# Minibinder variants against a DUF4286 domain-containing protein

The target is a DUF4286 domain-containing protein from Bacteroidales, and the sequence used may be one domain of it. Its site spans a helical surface and neighbouring strands, with a mix of nonpolar, polar and charged side chains.

Target: MHLINTSFHAAKPIADAIIGDVRTILMPLMTGSSLFTDIVMAEILVEVDPDCKSFTLQGKADDLNKAMEWFQHEGQEFFNGLHRRYGQNVVYFTTPMRII

Starting binder (74 residues): MKATREIEIKGELYIGKFDLRTRIVDGEKAIIVGAFLYRPGEDEPVLMNFLELQDVDTYEEAIDYAIEQFKDHN

Backbone model:
Amino acid sequence: MHLINTSFHAAKPIADAIIGDVRTILMPLMTGSSLFTDIVMAEILVEVDPDCKSFTLQGKADDLNKAMEWFQHEGQEFFNGLHRRYGQNVVYFTTPMRII
Amino acid sequence: MKATREIEIKGELYIGKFDLRTRIVDGEKAIIVGAFLYRPGEDEPVLMNFLELQDVDTYEEAIDYAIEQFKDHN
Repeated sequence: MHLINTSFHAAKPIADAIIGDVRTILMPLMTGSSLFTDIVMAEILVEVDPDCKSFTLQGKADDLNKAMEWFQHEGQEFFNGLHRRYGQNVVYFTTPMRII
Repeated sequence: MKATREIEIKGELYIGKFDLRTRIVDGEKAIIVGAFLYRPGEDEPVLMNFLELQDVDTYEEAIDYAIEQFKDHN
């Protein structure tokens, strides 16, 4: 079982729009794939940069390879849109973790 | 296109694997990158990134960008 974490670090003026897009576009796509369970979005409370907001989207996956493939294909379009619209004002990375 | 690179980050060796393709959107070229970072000999990535790059002309430039993003993360 793996926990798939995507972290987002966004300039404050665009952060709420990105949170909304994750909630209304990416999370439903993940749910509809049936590859992820326990999908949750959370804000990171430690503020390293006062001009940025940091938050995460997590989901559990039984099959890491299928989850990676989903992110590369179905998820890729969502991330492409973020990078196209915001460039360097948003940074994101997906970190697979093994549940121990 | 698939590519593999050895990447050193803070003195540690990693293997980067990259999936690249070109897409034309409204007459503009973009390079789509799926980037995966591995410890040597392991088959589970430690980091992934997914990018659409409109200001790069070649796959090699796109790979260089993705590598710098991995380095900036750490």

All structures and binding outcomes here are predictions, with no affinity measurements behind them. Each variant is built on and compared with the template, the best design so far. Mutations always refer to the binder.

## 1. p.Asn49Thr/p.Tyr65Phe

Evaluating p.Asn49Thr/p.Tyr65Phe suggests poorer binding. In strand 4, Thr49 keeps the contact with target Phe93 and adds a hydrogen bond to the target's Tyr92 backbone. In the helix, Phe65 lacks the hydroxyl that bonded to target Gln88, and binder Met48 loses target Pro96. These losses may outweigh the new bond.

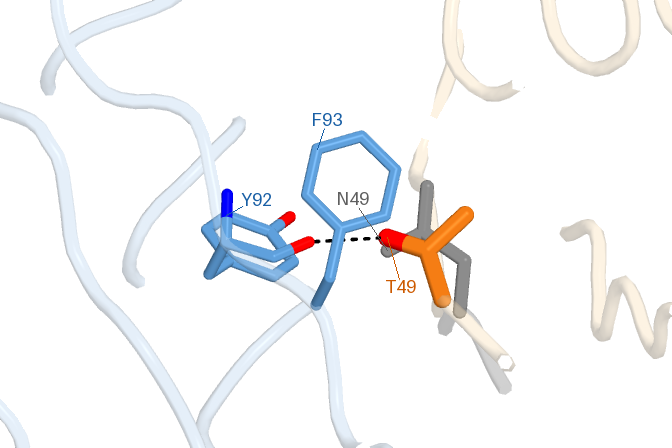
Close-up of p.Asn49Thr with target Tyr92 and Phe93, showing the old side chain in gray, the new in orange and target residues in blue. Here and below, any dashes link polar atoms that lie close in one sampled model; a bond that most other predictions lack is treated as absent in the text.

## 2. p.Gly34Ser/p.Asn49Gln/p.His73Glu

Bearing p.Gly34Ser/p.Asn49Gln/p.His73Glu, the binder has about the same predicted affinity. Where Gly34 in strand 3 only grazed target Gln76, serine hydrogen-bonds to it and touches target Gln72. Gln49 adds side-chain contact and a backbone bond with target Tyr92. Loop residue 73 stays against target Phe93, where a carboxylate may offset these gains. The template is unchanged.

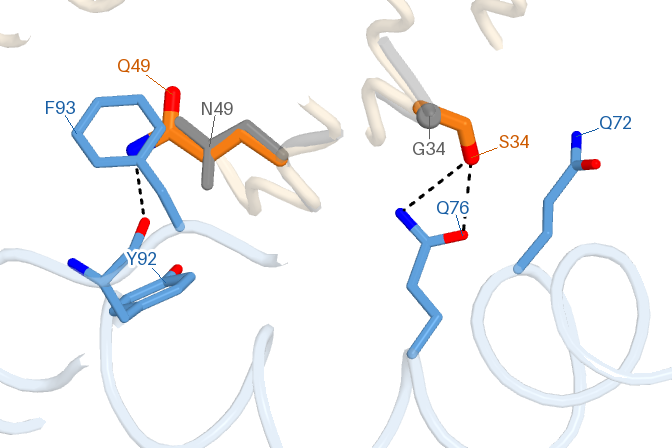
Close-up of p.Asn49Gln and p.Gly34Ser with target Gln72, Gln76, Tyr92 and Phe93.

## 3. p.Ile32Phe/p.His73Val

The p.Ile32Phe/p.His73Val variant is expected to bind far less tightly than the template. Ile32 in strand 3 lies against target Gln76 and Asn80, whereas phenylalanine retains only Asn80. Binder Arg23 also loses its salt bridge to target Glu77, while Val73 still meets target Phe93. A bulky ring may fit poorly among these polar groups.

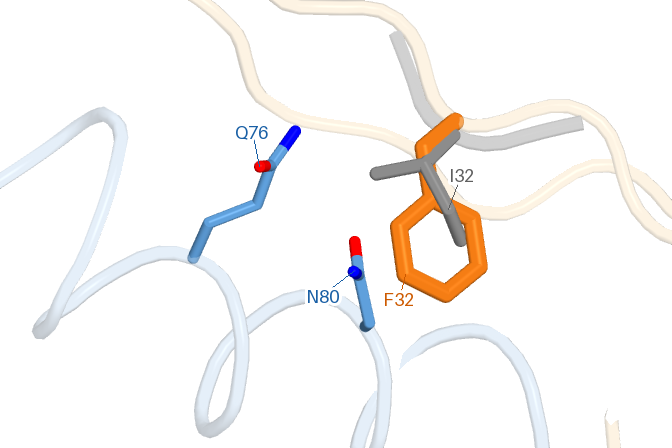
Close-up of p.Ile32Phe with target Gln76 and Asn80.

## 4. p.Phe36Trp/p.Leu51Ile/p.Gln69Asp

Modelling p.Phe36Trp/p.Leu51Ile/p.Gln69Asp suggests much poorer binding, and the complex cannot be placed reliably. In the template, Phe36 (strand 3) meets target Met68 and Gln72, Leu51 (strand 4) meets target His83, and Gln69 (helix) meets target Phe93. A larger ring, altered branching or a new charge could each be responsible.

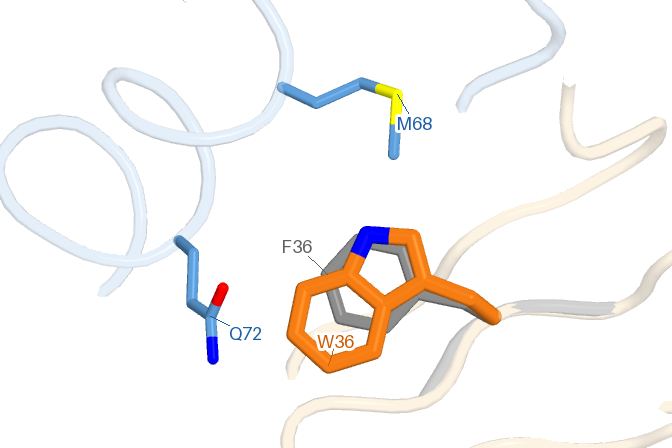
Close-up of p.Phe36Trp, laid onto the template's pose, with target Met68 and Gln72.

## 5. p.Leu53Met/p.His73Leu

With p.Leu53Met/p.His73Leu, the binder is predicted to bind less strongly. Residue 53 in strand 4 only brushes target His83 in either form, and Leu73 retains the contact with target Phe93. The contacts do not explain the decline.

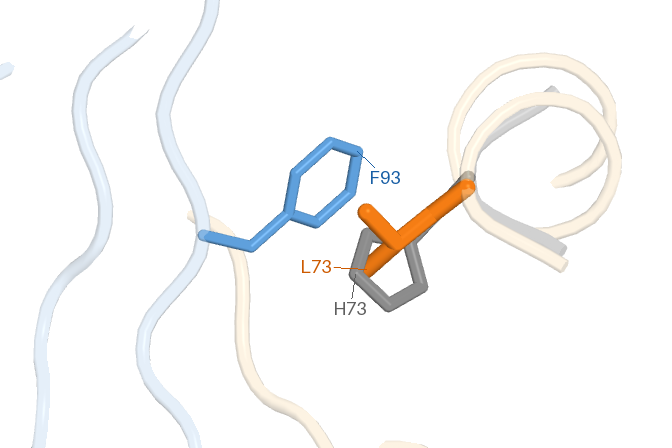
Close-up of p.His73Leu with target Phe93.

## 6. p.Glu44Gln/p.Leu47Met

The p.Glu44Gln/p.Leu47Met variant is computed to bind less tightly. Loop residue Glu44 forms a salt bridge with target Arg98 and a hydrogen bond with target His2. Neutral glutamine gives up both and bonds to target Asn65 instead, probably a poor exchange. Met47 in strand 4 keeps target Phe93, but binder Phe36 and Met48 lose target Met68 and Pro96, respectively.

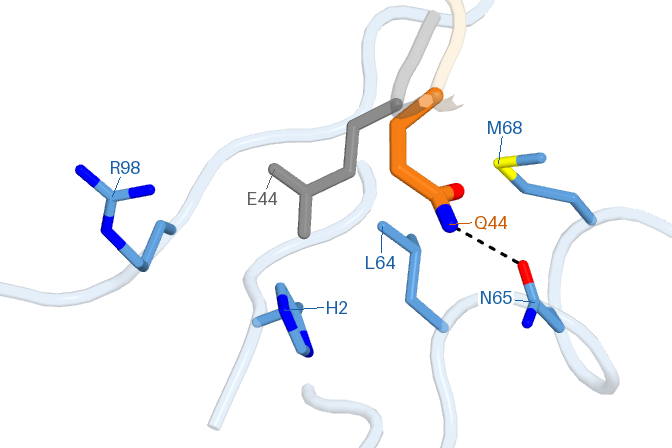
Close-up of p.Glu44Gln with target His2, Leu64, Asn65, Met68 and Arg98.

## 7. p.Arg23Lys/p.Leu47Gln/p.Gln69Asn

Evaluating p.Arg23Lys/p.Leu47Gln/p.Gln69Asn suggests much poorer binding. Lys23 in strand 2 keeps the positive charge but scarcely reaches target Glu77, so the salt bridge disappears. Gln47 and Asn69 still touch target Phe93, offering it less nonpolar surface, and binder Glu44 loses its bond to target His2. The individual costs cannot be separated.

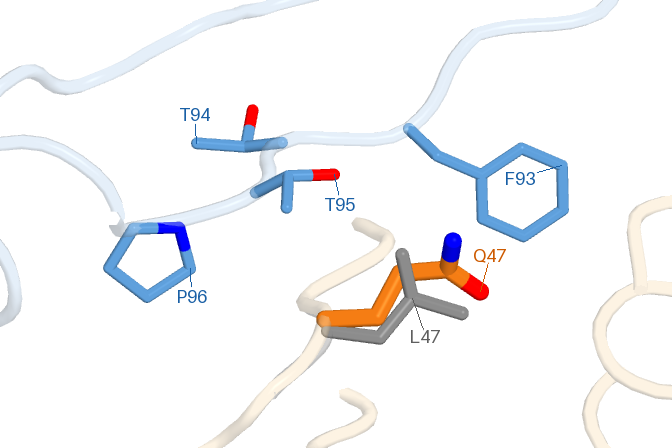
Close-up of p.Leu47Gln with target Phe93, Thr94, Thr95 and Pro96.

## 8. p.Ile32Glu/p.Asn49Gln

Bearing p.Ile32Glu/p.Asn49Gln, the binder is predicted to bind more strongly, and it becomes the template. Glu32 stays against target Gln76 and accepts a hydrogen bond from target Asn80, which isoleucine cannot do. Gln49 again reaches target Tyr92. Together these gains appear to outweigh Glu32's proximity to the like charge of target Glu77 and reduced packing between binder Glu52 and target Arg84.

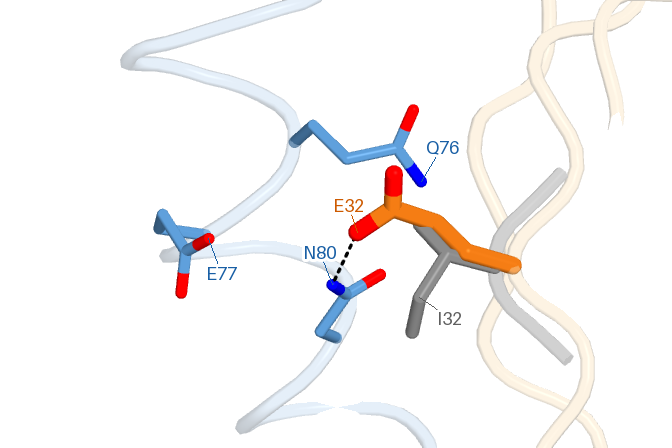
Close-up of p.Ile32Glu with target Gln76, Glu77 and Asn80.

## 9. p.Leu47Glu/p.Leu53Arg

The p.Leu47Glu/p.Leu53Arg variant is expected to bind less tightly. Glu47 remains beside target Phe93, but a carboxylate is costly to shield from water and may suit the ring less well than leucine. Leu53 rests against target His83 in this template, whereas arginine only grazes it.

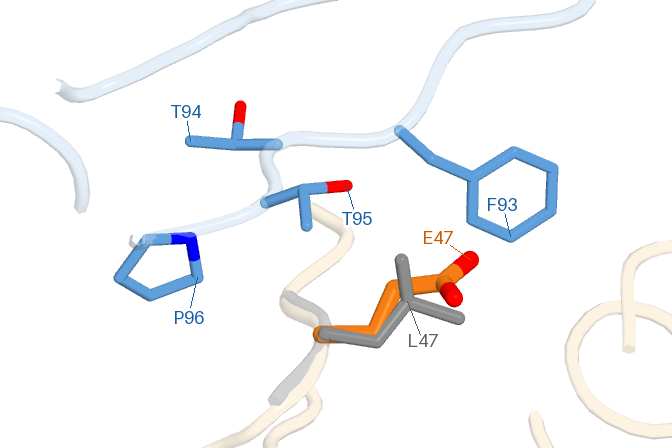
Close-up of p.Leu47Glu with target Phe93, Thr94, Thr95 and Pro96.

## 10. p.Gln49Leu/p.Leu53Arg/p.Gln69Leu

Modelling p.Gln49Leu/p.Leu53Arg/p.Gln69Leu suggests better binding, and all three mutations enter the template. Leu49 gives up the hydrogen bond to the target backbone but still lies against target Tyr92 and Phe93, and Leu69 also meets Phe93. Nonpolar cover for these rings may help. Arg53 again has little contact with target His83, but binder Tyr65 now touches and hydrogen-bonds to that residue, and binder Gln54 reaches target Arg84.

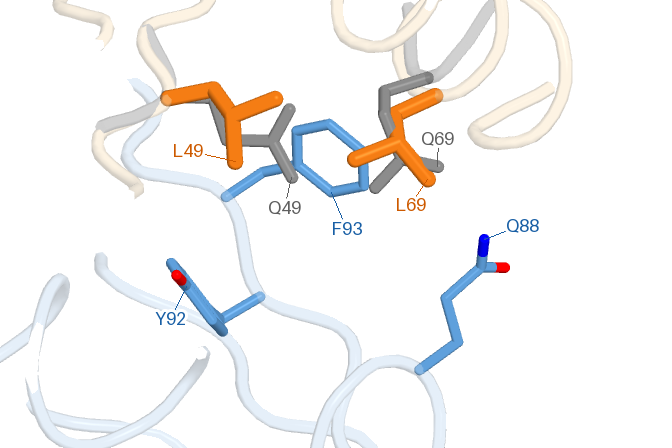
Close-up of p.Gln49Leu and p.Gln69Leu with target Gln88, Tyr92 and Phe93.

## 11. p.Glu32Asp/p.Leu51Asn

With p.Glu32Asp/p.Leu51Asn, the binder has much lower predicted affinity. Asp32 reproduces the glutamate's contacts, but Asn51 loses leucine's packing against target His83. Binder Leu49 and Phe50 lose their contact and backbone bond, respectively, with target Tyr92, and binder Gln54 leaves target Arg84. The pattern suggests that Leu51 helps seat strand 4.

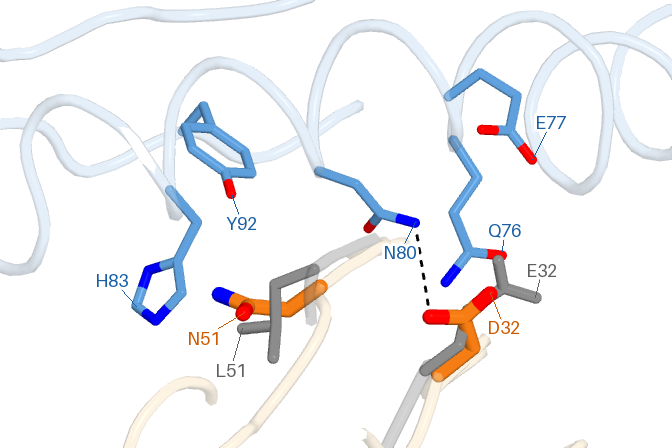
Close-up of p.Leu51Asn and p.Glu32Asp with target Gln76, Glu77, Asn80, His83 and Tyr92.

## 12. p.Glu44Gln/p.Leu49Ala

The p.Glu44Gln/p.Leu49Ala variant is computed to bind far less tightly. Gln44 again forfeits the bonds to target His2 and Arg98, keeping only target Leu64, and binder Phe36 again loses target Met68. Ala49 touches target Phe93 but no longer reaches Tyr92. Lost charge pairing and reduced packing probably both contribute.

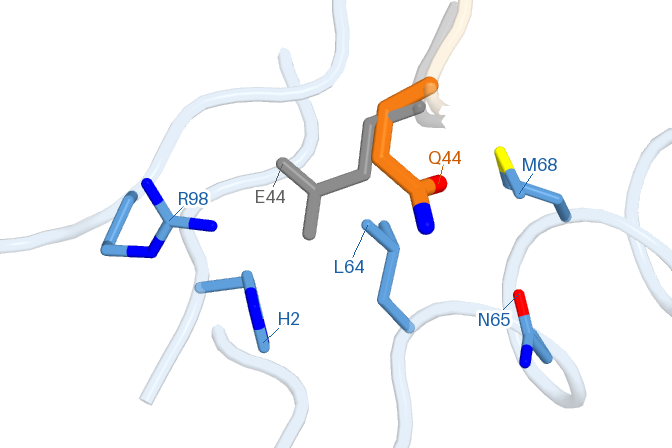
Close-up of p.Glu44Gln with target His2, Leu64, Asn65, Met68 and Arg98.

## 13. p.Val25Gly/p.Phe70His

Evaluating p.Val25Gly/p.Phe70His suggests much poorer binding. Glycine removes Val25's contact with target Arg84 and may loosen strand 2. On that strand, Arg23 loses its salt bridge to target Glu77 and sits near the like charge of Arg84. In the helix, His70 offers target Phe93 a more polar ring, while binder Phe36 loses target Met68.

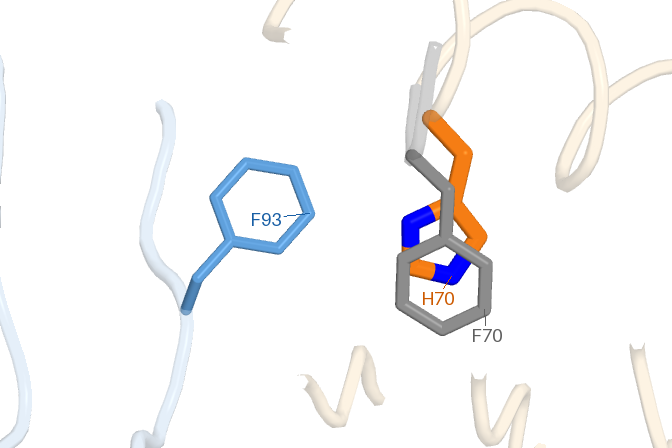
Close-up of p.Phe70His with target Phe93.

## 14. p.Arg21Gln/p.Tyr38Glu

Bearing p.Arg21Gln/p.Tyr38Glu, the binder is predicted to bind less strongly. Arg21 (strand 2) and Tyr38 (strand 3) only skim target Glu77 and Met68, respectively, and neither replacement holds a lasting contact. Binder Phe36, Glu44 and Met48 also lose their respective links to target Met68, His2 and Pro96, so these peripheral positions may support the interface indirectly.

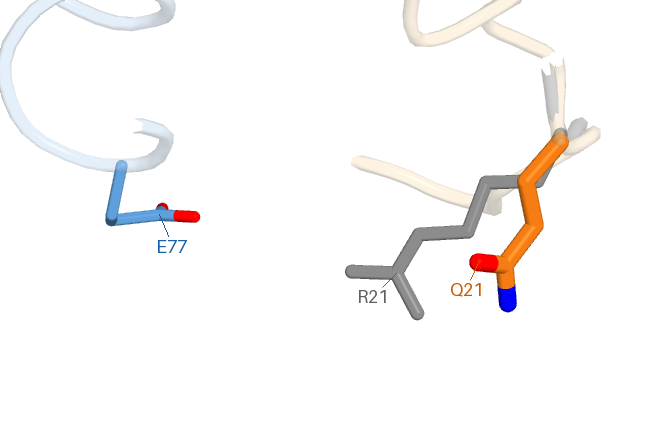
Close-up of p.Arg21Gln with target Glu77.

## 15. p.Gly34Ser/p.Leu69Gln

The p.Gly34Ser/p.Leu69Gln variant is expected to bind more tightly and becomes the template. Ser34 again touches target Gln72 and hydrogen-bonds to target Gln76, although binder Leu51 loses its backbone bond to Gln76. The restored Gln69 keeps target Phe93 and adds a hydrogen bond to target Gln88. Both positions seem to accommodate polar groups that find partners, and leucine at 69 appears dispensable.

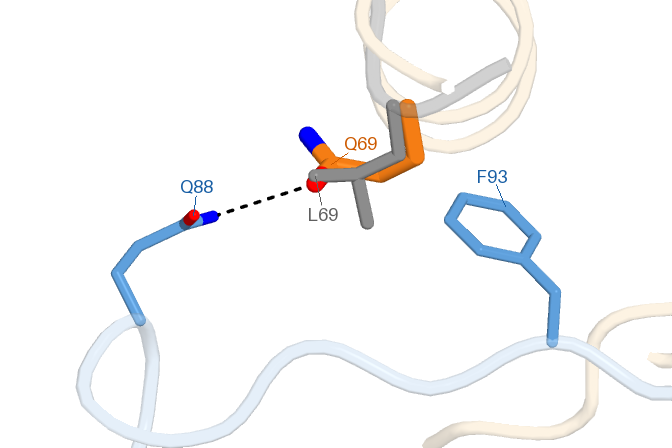
Close-up of p.Leu69Gln with target Gln88 and Phe93.

## 16. p.Leu49Phe/p.Leu51Ala/p.Tyr65Ile

Modelling p.Leu49Phe/p.Leu51Ala/p.Tyr65Ile suggests much poorer binding. Phe49 keeps target Tyr92 and Phe93, and the smaller Ala51 keeps target His83. Ile65, however, leaves the interface, removing tyrosine's hydrogen bonds to target His83 and Gln88, and binder Gln54 loses target Arg84. A new backbone bond between binder Glu52 and target Asn80 apparently does not compensate.

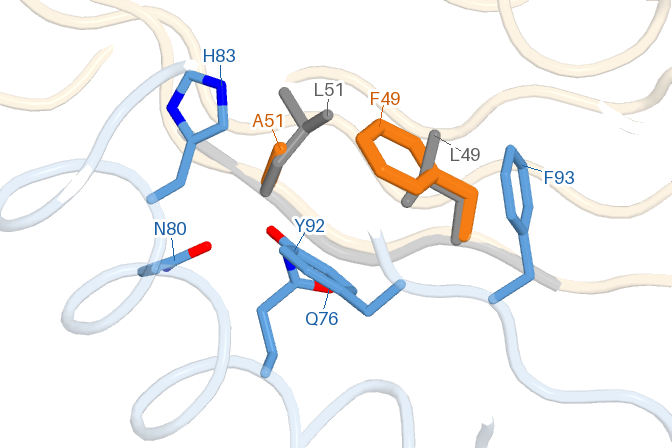
Close-up of p.Leu51Ala and p.Leu49Phe with target Gln76, Asn80, His83, Tyr92 and Phe93.

## 17. p.Glu32Ser/p.Glu52Asn

With p.Glu32Ser/p.Glu52Asn, the binder has much lower predicted affinity and no dependable modelled pose. In the template, Glu32 hydrogen-bonds to target Asn80, and Glu52 in strand 4 forms a salt bridge with target Arg84. Shorter, neutral side chains cannot supply that charge pair and may fall short of Asn80.

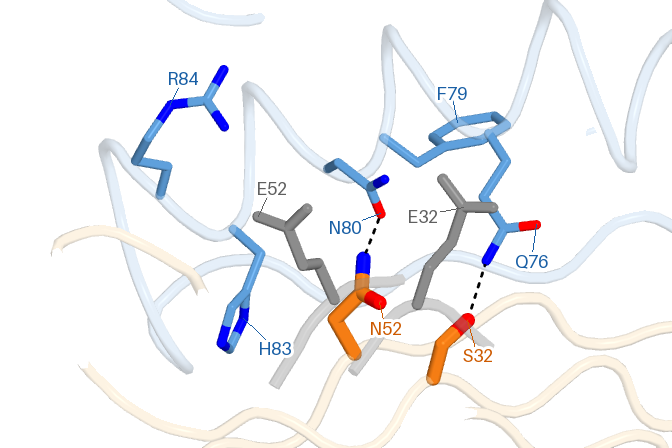
Close-up of p.Glu52Asn and p.Glu32Ser with target Gln76, Phe79, Asn80, His83 and Arg84.

## 18. p.Met48Asn/p.Leu51Asn

The p.Met48Asn/p.Leu51Asn variant is computed to bind far less tightly, and its placement is uncertain. The template's Met48 nestles against target Met68, Thr94 and Pro96 while pairing backbones with Thr94, and Leu51 meets target His83. Short polar amides probably cannot replace this packing along strand 4.

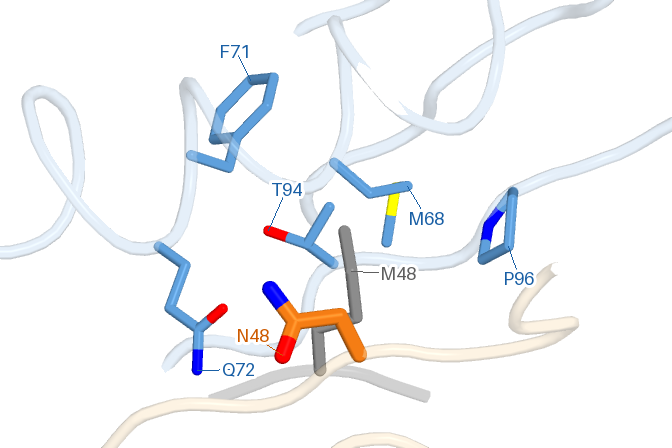
Close-up of p.Met48Asn with target Met68, Phe71, Gln72, Thr94 and Pro96.

## Final design

The best design is variant 15, which differs from the start by p.Ile32Glu/p.Gly34Ser/p.Asn49Leu/p.Leu53Arg. It is predicted to bind far better than the starting binder, and its interface is modelled with confidence.

Final binder: MKATREIEIKGELYIGKFDLRTRIVDGEKAIEVSAFLYRPGEDEPVLMLFLERQDVDTYEEAIDYAIEQFKDHN

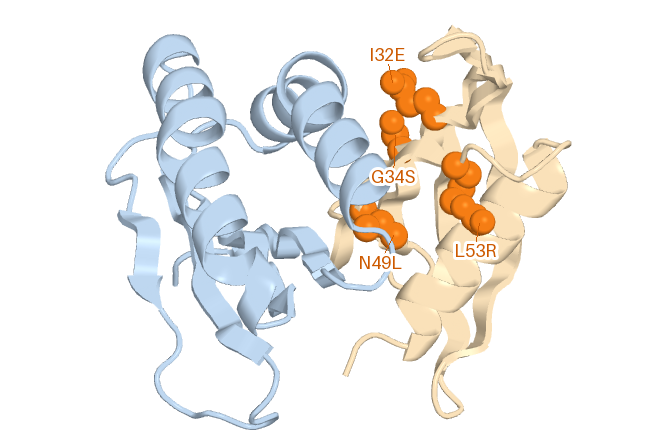
The whole final complex, with the target in pale blue, the binder in pale orange and side chains that differ from the start as orange spheres.

## What the predictions favor at this site

Every variant combines mutations, so preferences at individual positions are inferences.

The predictions favor a largely nonpolar strand 4 whose backbone bonds to target Tyr92 and Thr94. Binder Met48 and Phe36 cover target Met68, while binder Phe50, never varied, lies among target Phe71, Gln72, Gln76 and Phe79. Leucine is favored at binder positions 47, 49 and 51, facing target Phe93, Tyr92 and His83. Binder Phe70 and His73 add aromatic cover for Phe93.

Around this core, the predictions favor polar side chains with specific partners. Binder Arg23, Glu44 and Glu52 pair with target Glu77, Arg98 and Arg84, respectively. Binder Glu32 and Ser34 hydrogen-bond to target Asn80 and Gln76, while binder Tyr65 and Gln69 bond to target Gln88, with Tyr65 also reaching His83.

The changes to avoid are those that recur in variants with lower predicted affinity: disrupting the salt bridges, removing the Tyr65 hydroxyl and replacing Leu47 or Leu51. Trimming the side chain at 25, 48 or 49 and adding bulk at 32 or 36 also appear unfavorable, though each rests on thinner evidence.